Engineer: The target is a heat-shock protein from Candidatus Aerophobetes: MAKKKDKVMVFPTVCAYHDEKDENLIIEVELPGVKKKDLKLEMTDEGFCASGERADSIYQACYSFLHEITLDEAKAKFDSGLLTITVPFQKPAKPKEIIIE

The starting nanobody is: QVQLQESGGGLVQAGGSLRLSCAASGYTRAIRIMAWYRQAPGKEREFVAAINTFGYASYADSVKGRFTISRDNAKNTVYLQMNSLKPEDTAVYYCAANDFAPARRTTYWGQGTQVTVSS

Analyst: All structures and outcomes here are computed predictions, plausible but unconfirmed by measurement.

Engineer: Numbering each chain sequentially, how does R32K/S58I in the binder change binding?

Analyst: Predicted binding stays about the same. In CDR1, lysine keeps target C62 but loses arginine's hydrogen bonds to target S64 and the E46 backbone. In CDR2, isoleucine trades a hydrogen bond to target Q60 for packing against M9 and Q60, which may compensate. The starting design remains the parent sequence.

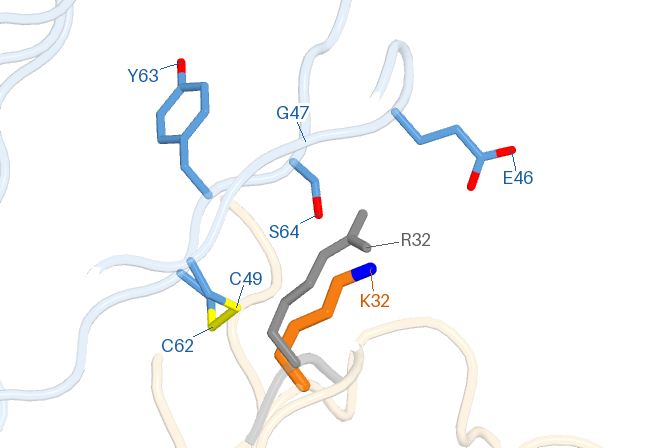
R32K is shown near target E46, C62 and S64, with the old side chain gray, the new one orange and target residues blue. Throughout, dashed lines are the polar contacts of just the one model drawn; the text follows the consensus of the predictions, so the two can differ.

Engineer: True or false: R32N/F54Y costs some binding.

Analyst: True, the predicted loss is large, and the mutant has no reliable placement. In the parent sequence, binder F54 lies against target E42, M43, T44, F48 and C49. An added hydroxyl may not fit there, or asparagine may fall short of arginine's partners.

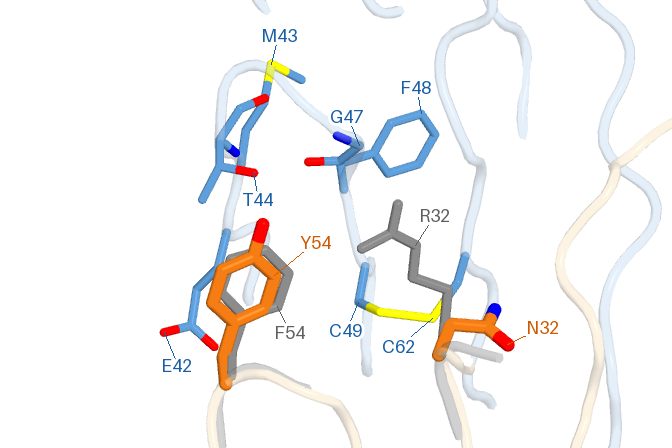
R32N/F54Y is laid onto the parent's pose beside target E42, F48, C49 and C62.

Engineer: Is N52E/S58H bad news for binding?

Analyst: Yes, very bad in the prediction, with no convincing complex. Binder N52 normally hydrogen-bonds to target S51 and Q60 and touches C49. A longer, charged glutamate may suit that spot poorly, though this pair cannot isolate it.

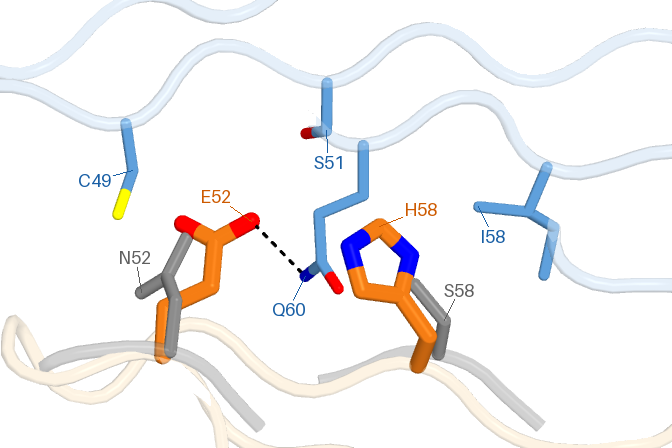
N52E/S58H appears with target C49, S51, I58 and Q60.

Engineer: What does N98F/F100Y do to binding?

Analyst: It leaves modelled binding much as it is. Both CDR3 positions still touch target F11, tyrosine keeps target C62, and the new phenylalanine reaches target M9. Binder I33 loses F11, perhaps offsetting that gain.

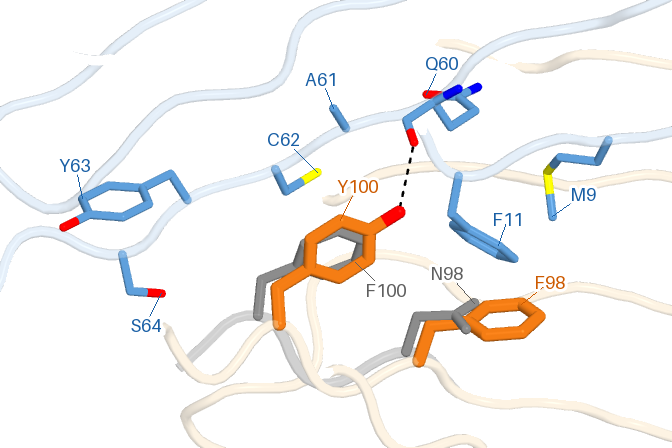
N98F/F100Y is drawn beside target M9, F11 and C62.

Engineer: True or false: S58N/R105Y weakens binding.

Analyst: False; predicted binding holds about level. Asparagine keeps serine's contacts and adds a hydrogen bond to target S51. Where arginine only grazes target P12 and V14, tyrosine bonds to the P12 backbone and rests on F11. These additions bring no clear benefit, so neither edit is kept.

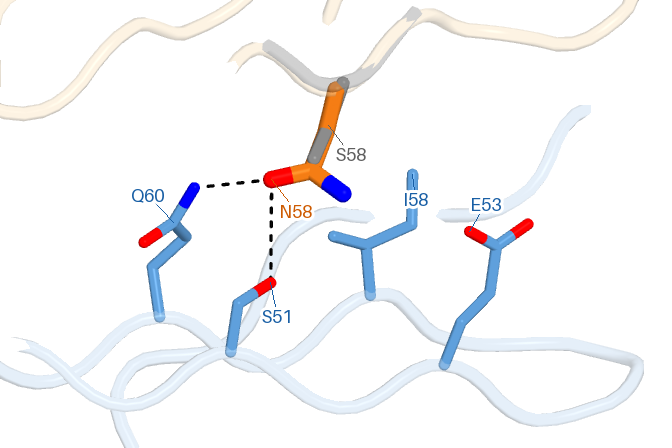
S58N is shown among target S51, E53, I58 and Q60.

Engineer: Is S58Y bad news?

Analyst: Yes, expected binding falls sharply, and no dependable pose emerges. Serine fits against target I58 and hydrogen-bonds to Q60. Tyrosine may be too bulky among its present neighbours.

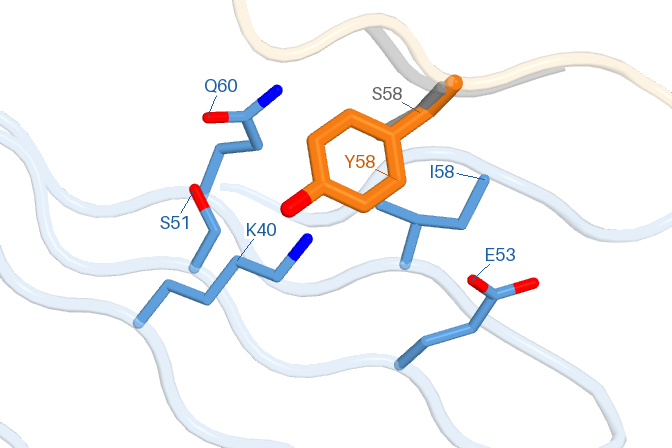
S58Y appears near target K40, S51, I58 and Q60.

Engineer: How does A50Y/R105T affect binding?

Analyst: It severely erodes predicted binding, leaving the placement uncertain. Binder A50 just brushes target M9, and binder R105 has little contact to lose. A ring may overfill the space around alanine, but the edits are not separated.

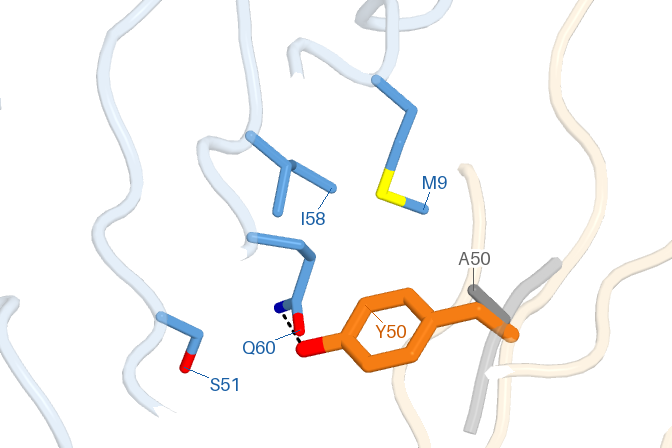
A50Y is drawn with target M9, S51, I58 and Q60.

Engineer: True or false: Y59V gives up some binding.

Analyst: True, computed binding drops. Tyrosine only skims target I58, valine makes no lasting contact, and binder A60 loses its packing against target D6. The tyrosine may help position this stretch of the binder.

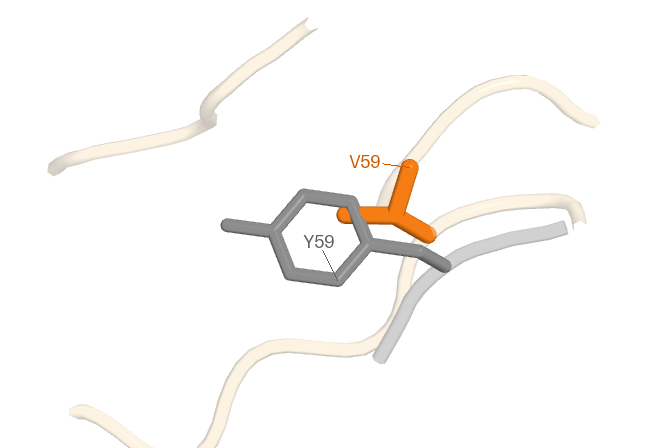
Y59V is shown with no target residue close enough to draw.

Engineer: Is F54N/N98S bad for binding?

Analyst: Yes, it is predicted to be far worse, with no settled complex. Small, polar asparagine probably cannot replace the ring's broad contact around target F48 and C49. Shortening binder N98, which touches target F11, may also contribute.

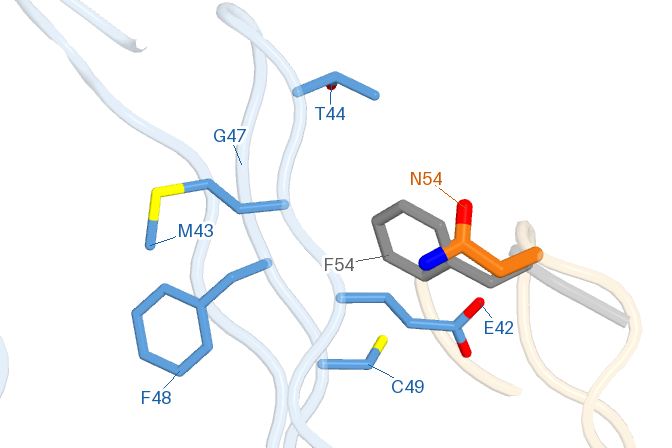
F54N is laid onto the parent's pose near target E42, M43, T44, F48 and C49.

Engineer: How does binding respond to I33L/F100Q?

Analyst: It hardly changes in the prediction. Leucine keeps target F11 and Q60 but loses C62. Glutamine leaves target F11, touches A61 and hydrogen-bonds to the C62 backbone, while binder R32 gains a salt bridge with target E46. Polar contacts may make up for lost packing.

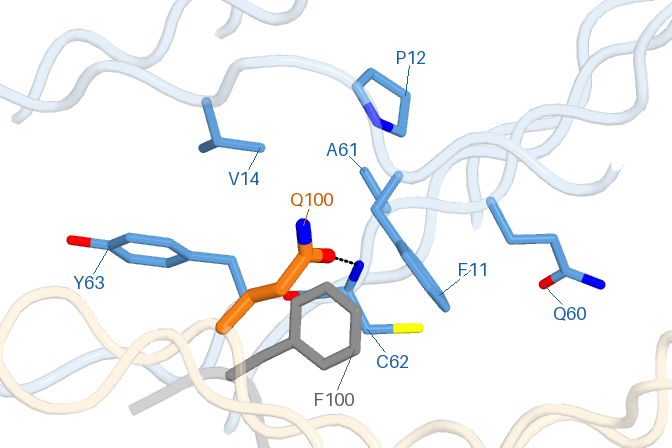
F100Q appears beside target F11, A61 and C62.

Engineer: True or false: N52T costs binding.

Analyst: True, much of the predicted binding is lost, along with any reliable pose. Threonine is polar but shorter and branched, so it probably cannot reproduce the amide's fit among target C49, S51 and Q60.

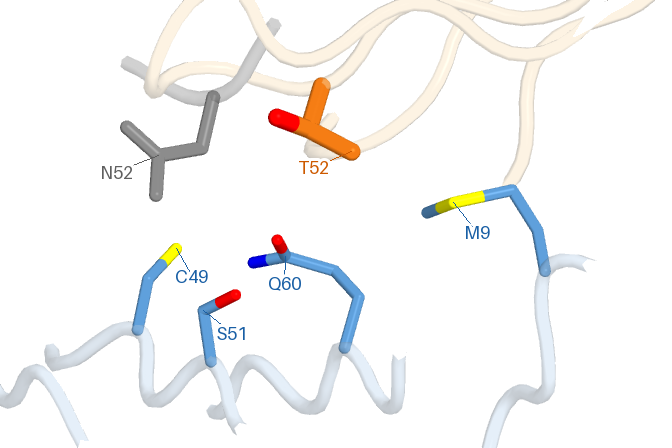
N52T is shown with target M9, C49, S51 and Q60.

Engineer: Is N52L bad news?

Analyst: Yes, modelled binding is far worse, again without a trustworthy placement. Leucine is roughly asparagine's shape but cannot hydrogen-bond to target S51 or Q60. Together with threonine, this suggests that both shape and polarity matter.

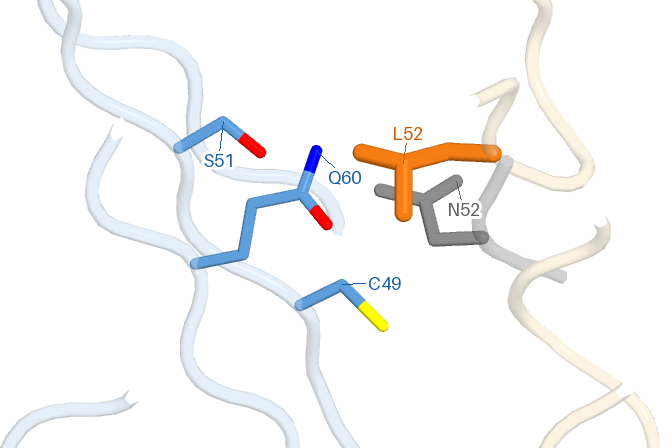
N52L is drawn near target C49, S51 and Q60.

Engineer: What does S58H alone do?

Analyst: It leaves predicted binding about level, so the parent sequence is still the starting one. Histidine hydrogen-bonds to target S51 instead of Q60 and lies against I58 and Q60. That tolerance points to N52E as the likely problem in N52E/S58H.

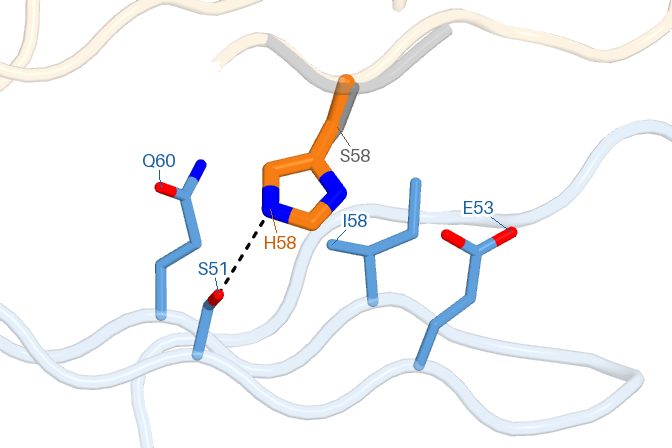
S58H appears among target S51, E53, I58 and Q60.

Engineer: True or false: Y56T/S58Y sacrifices some binding.

Analyst: False; it gains predicted binding and becomes the parent sequence. Binder Y56 rests on target K40 and S51, whereas threonine hydrogen-bonds to K40 and E42. Binder Y58 now bonds to target S51 and spreads over E53, I58 and Q60. Since S58Y alone fares so poorly, two tyrosines probably compete for room near target S51, and shrinking one admits the other.

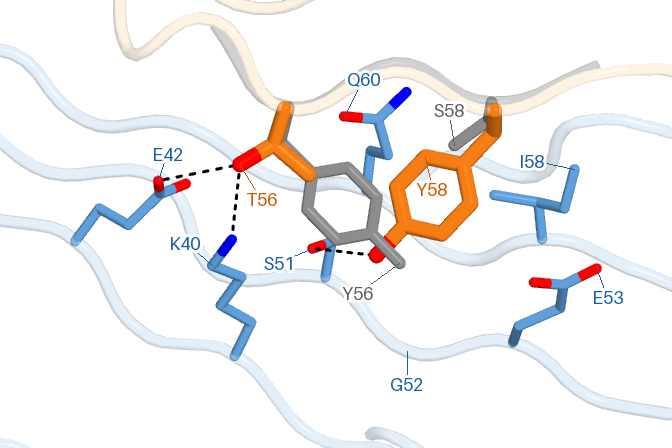
Y56T/S58Y is shown with target K40, E42, S51, E53, I58 and Q60.

Engineer: How does Y58F/F100L change binding?

Analyst: It erodes expected binding. Without the hydroxyl, binder position 58 loses its hydrogen bond to target S51 and its contact with E53. Leucine keeps target F11 but gives up A61 and C62. Either loss could be responsible.

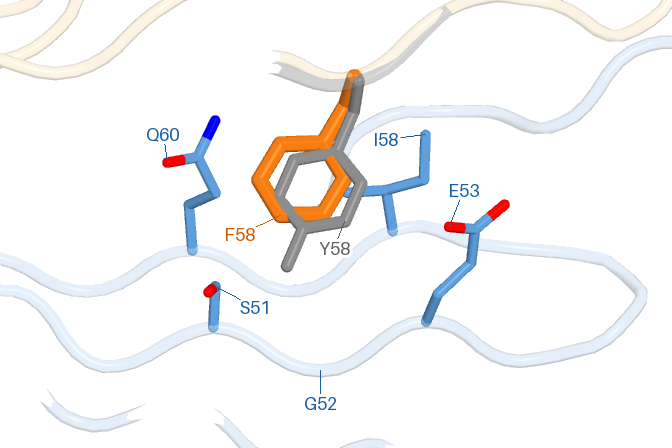
Y58F is drawn beside target S51, E53, I58 and Q60.

Engineer: True or false: A101Y reduces binding.

Analyst: False; the predicted gain is large, and the edit joins the parent sequence. Alanine has no stable contact, while tyrosine reaches the hydrophobic target L66. Binder R32 and F100 add contacts with target S64, and binder P102 regains target Y63, suggesting that the ring helps seat CDR3.

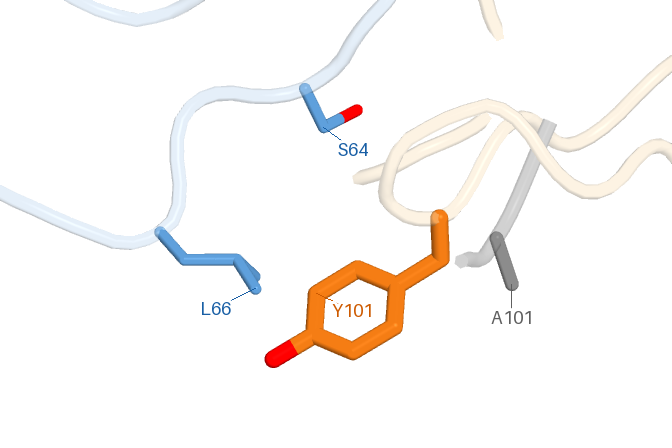
A101Y appears near target S64 and L66.

Engineer: Is A30H/P102G bad news?

Analyst: No, it is good news for modelled binding, and both edits enter the parent sequence. Histidine rests against target S64, which alanine only grazes. Glycine loses proline's packing with target Y63 and L66 but keeps the backbone hydrogen bond to S64. The added contact or a more flexible loop could explain the gain.

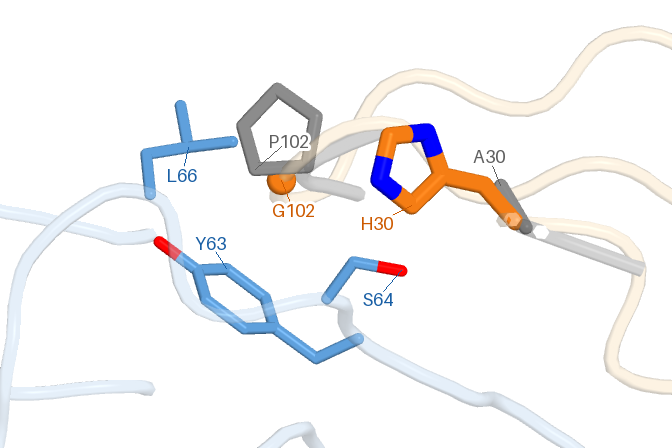
A30H/P102G is shown with target Y63, S64 and L66.

Engineer: What does F54T/R105L do to binding?

Analyst: It greatly weakens predicted binding and changes the pose. Threonine holds none of phenylalanine's contacts, and binder position 105 moves from target F11 to K77, F78, D79, L82 and T84. Losing the aromatic anchor may release the original site, though leucine's role is not isolated.

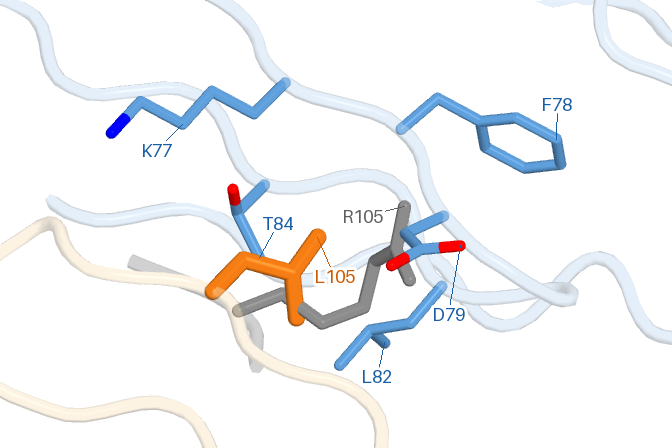
R105L is drawn near target K77, F78, D79, L82 and T84, with the old binder laid onto the new pose.

Engineer: Which mutant ranks highest overall?

Analyst: The one carrying A30H/Y56T/S58Y/A101Y/P102G, predicted with a confident interface to bind far better than the start: QVQLQESGGGLVQAGGSLRLSCAASGYTRHIRIMAWYRQAPGKEREFVAAINTFGTAYYADSVKGRFTISRDNAKNTVYLQMNSLKPEDTAVYYCAANDFYGARRTTYWGQGTQVTVSS

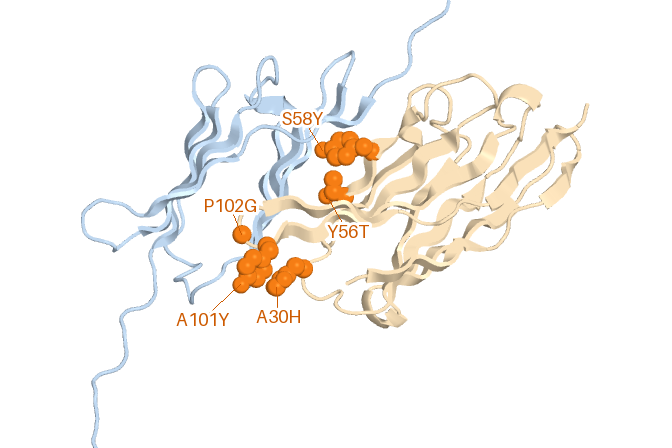
The whole complex shows the target in pale blue and the binder in pale orange, with side chains changed from the start as orange spheres.

Engineer: What does this target want from a binder?

Analyst: The predictions favor aromatic packing across its strands, supported by hydrogen bonds. In CDR2, that means binder F54 over target E42 to T44, F48 and C49, the small amide of binder N52 beside target C49, and binder Y58 at target S51, paired with a small, polar T56 on the binder.

In CDR3, they favor binder Y101 against target L66 and backbone hydrogen bonds to target S64, with binder G102 and CDR1's H30 helping as a pair. Binder positions 32, 33, 98 and 100, around target F11 and C62, tolerate some substitutions.

They disfavor replacing binder N52 or F54, trimming Y59 to valine, placing tyrosines at both 56 and 58, and possibly adding bulk at 50, although the evidence for 50 and 54 comes only from paired edits.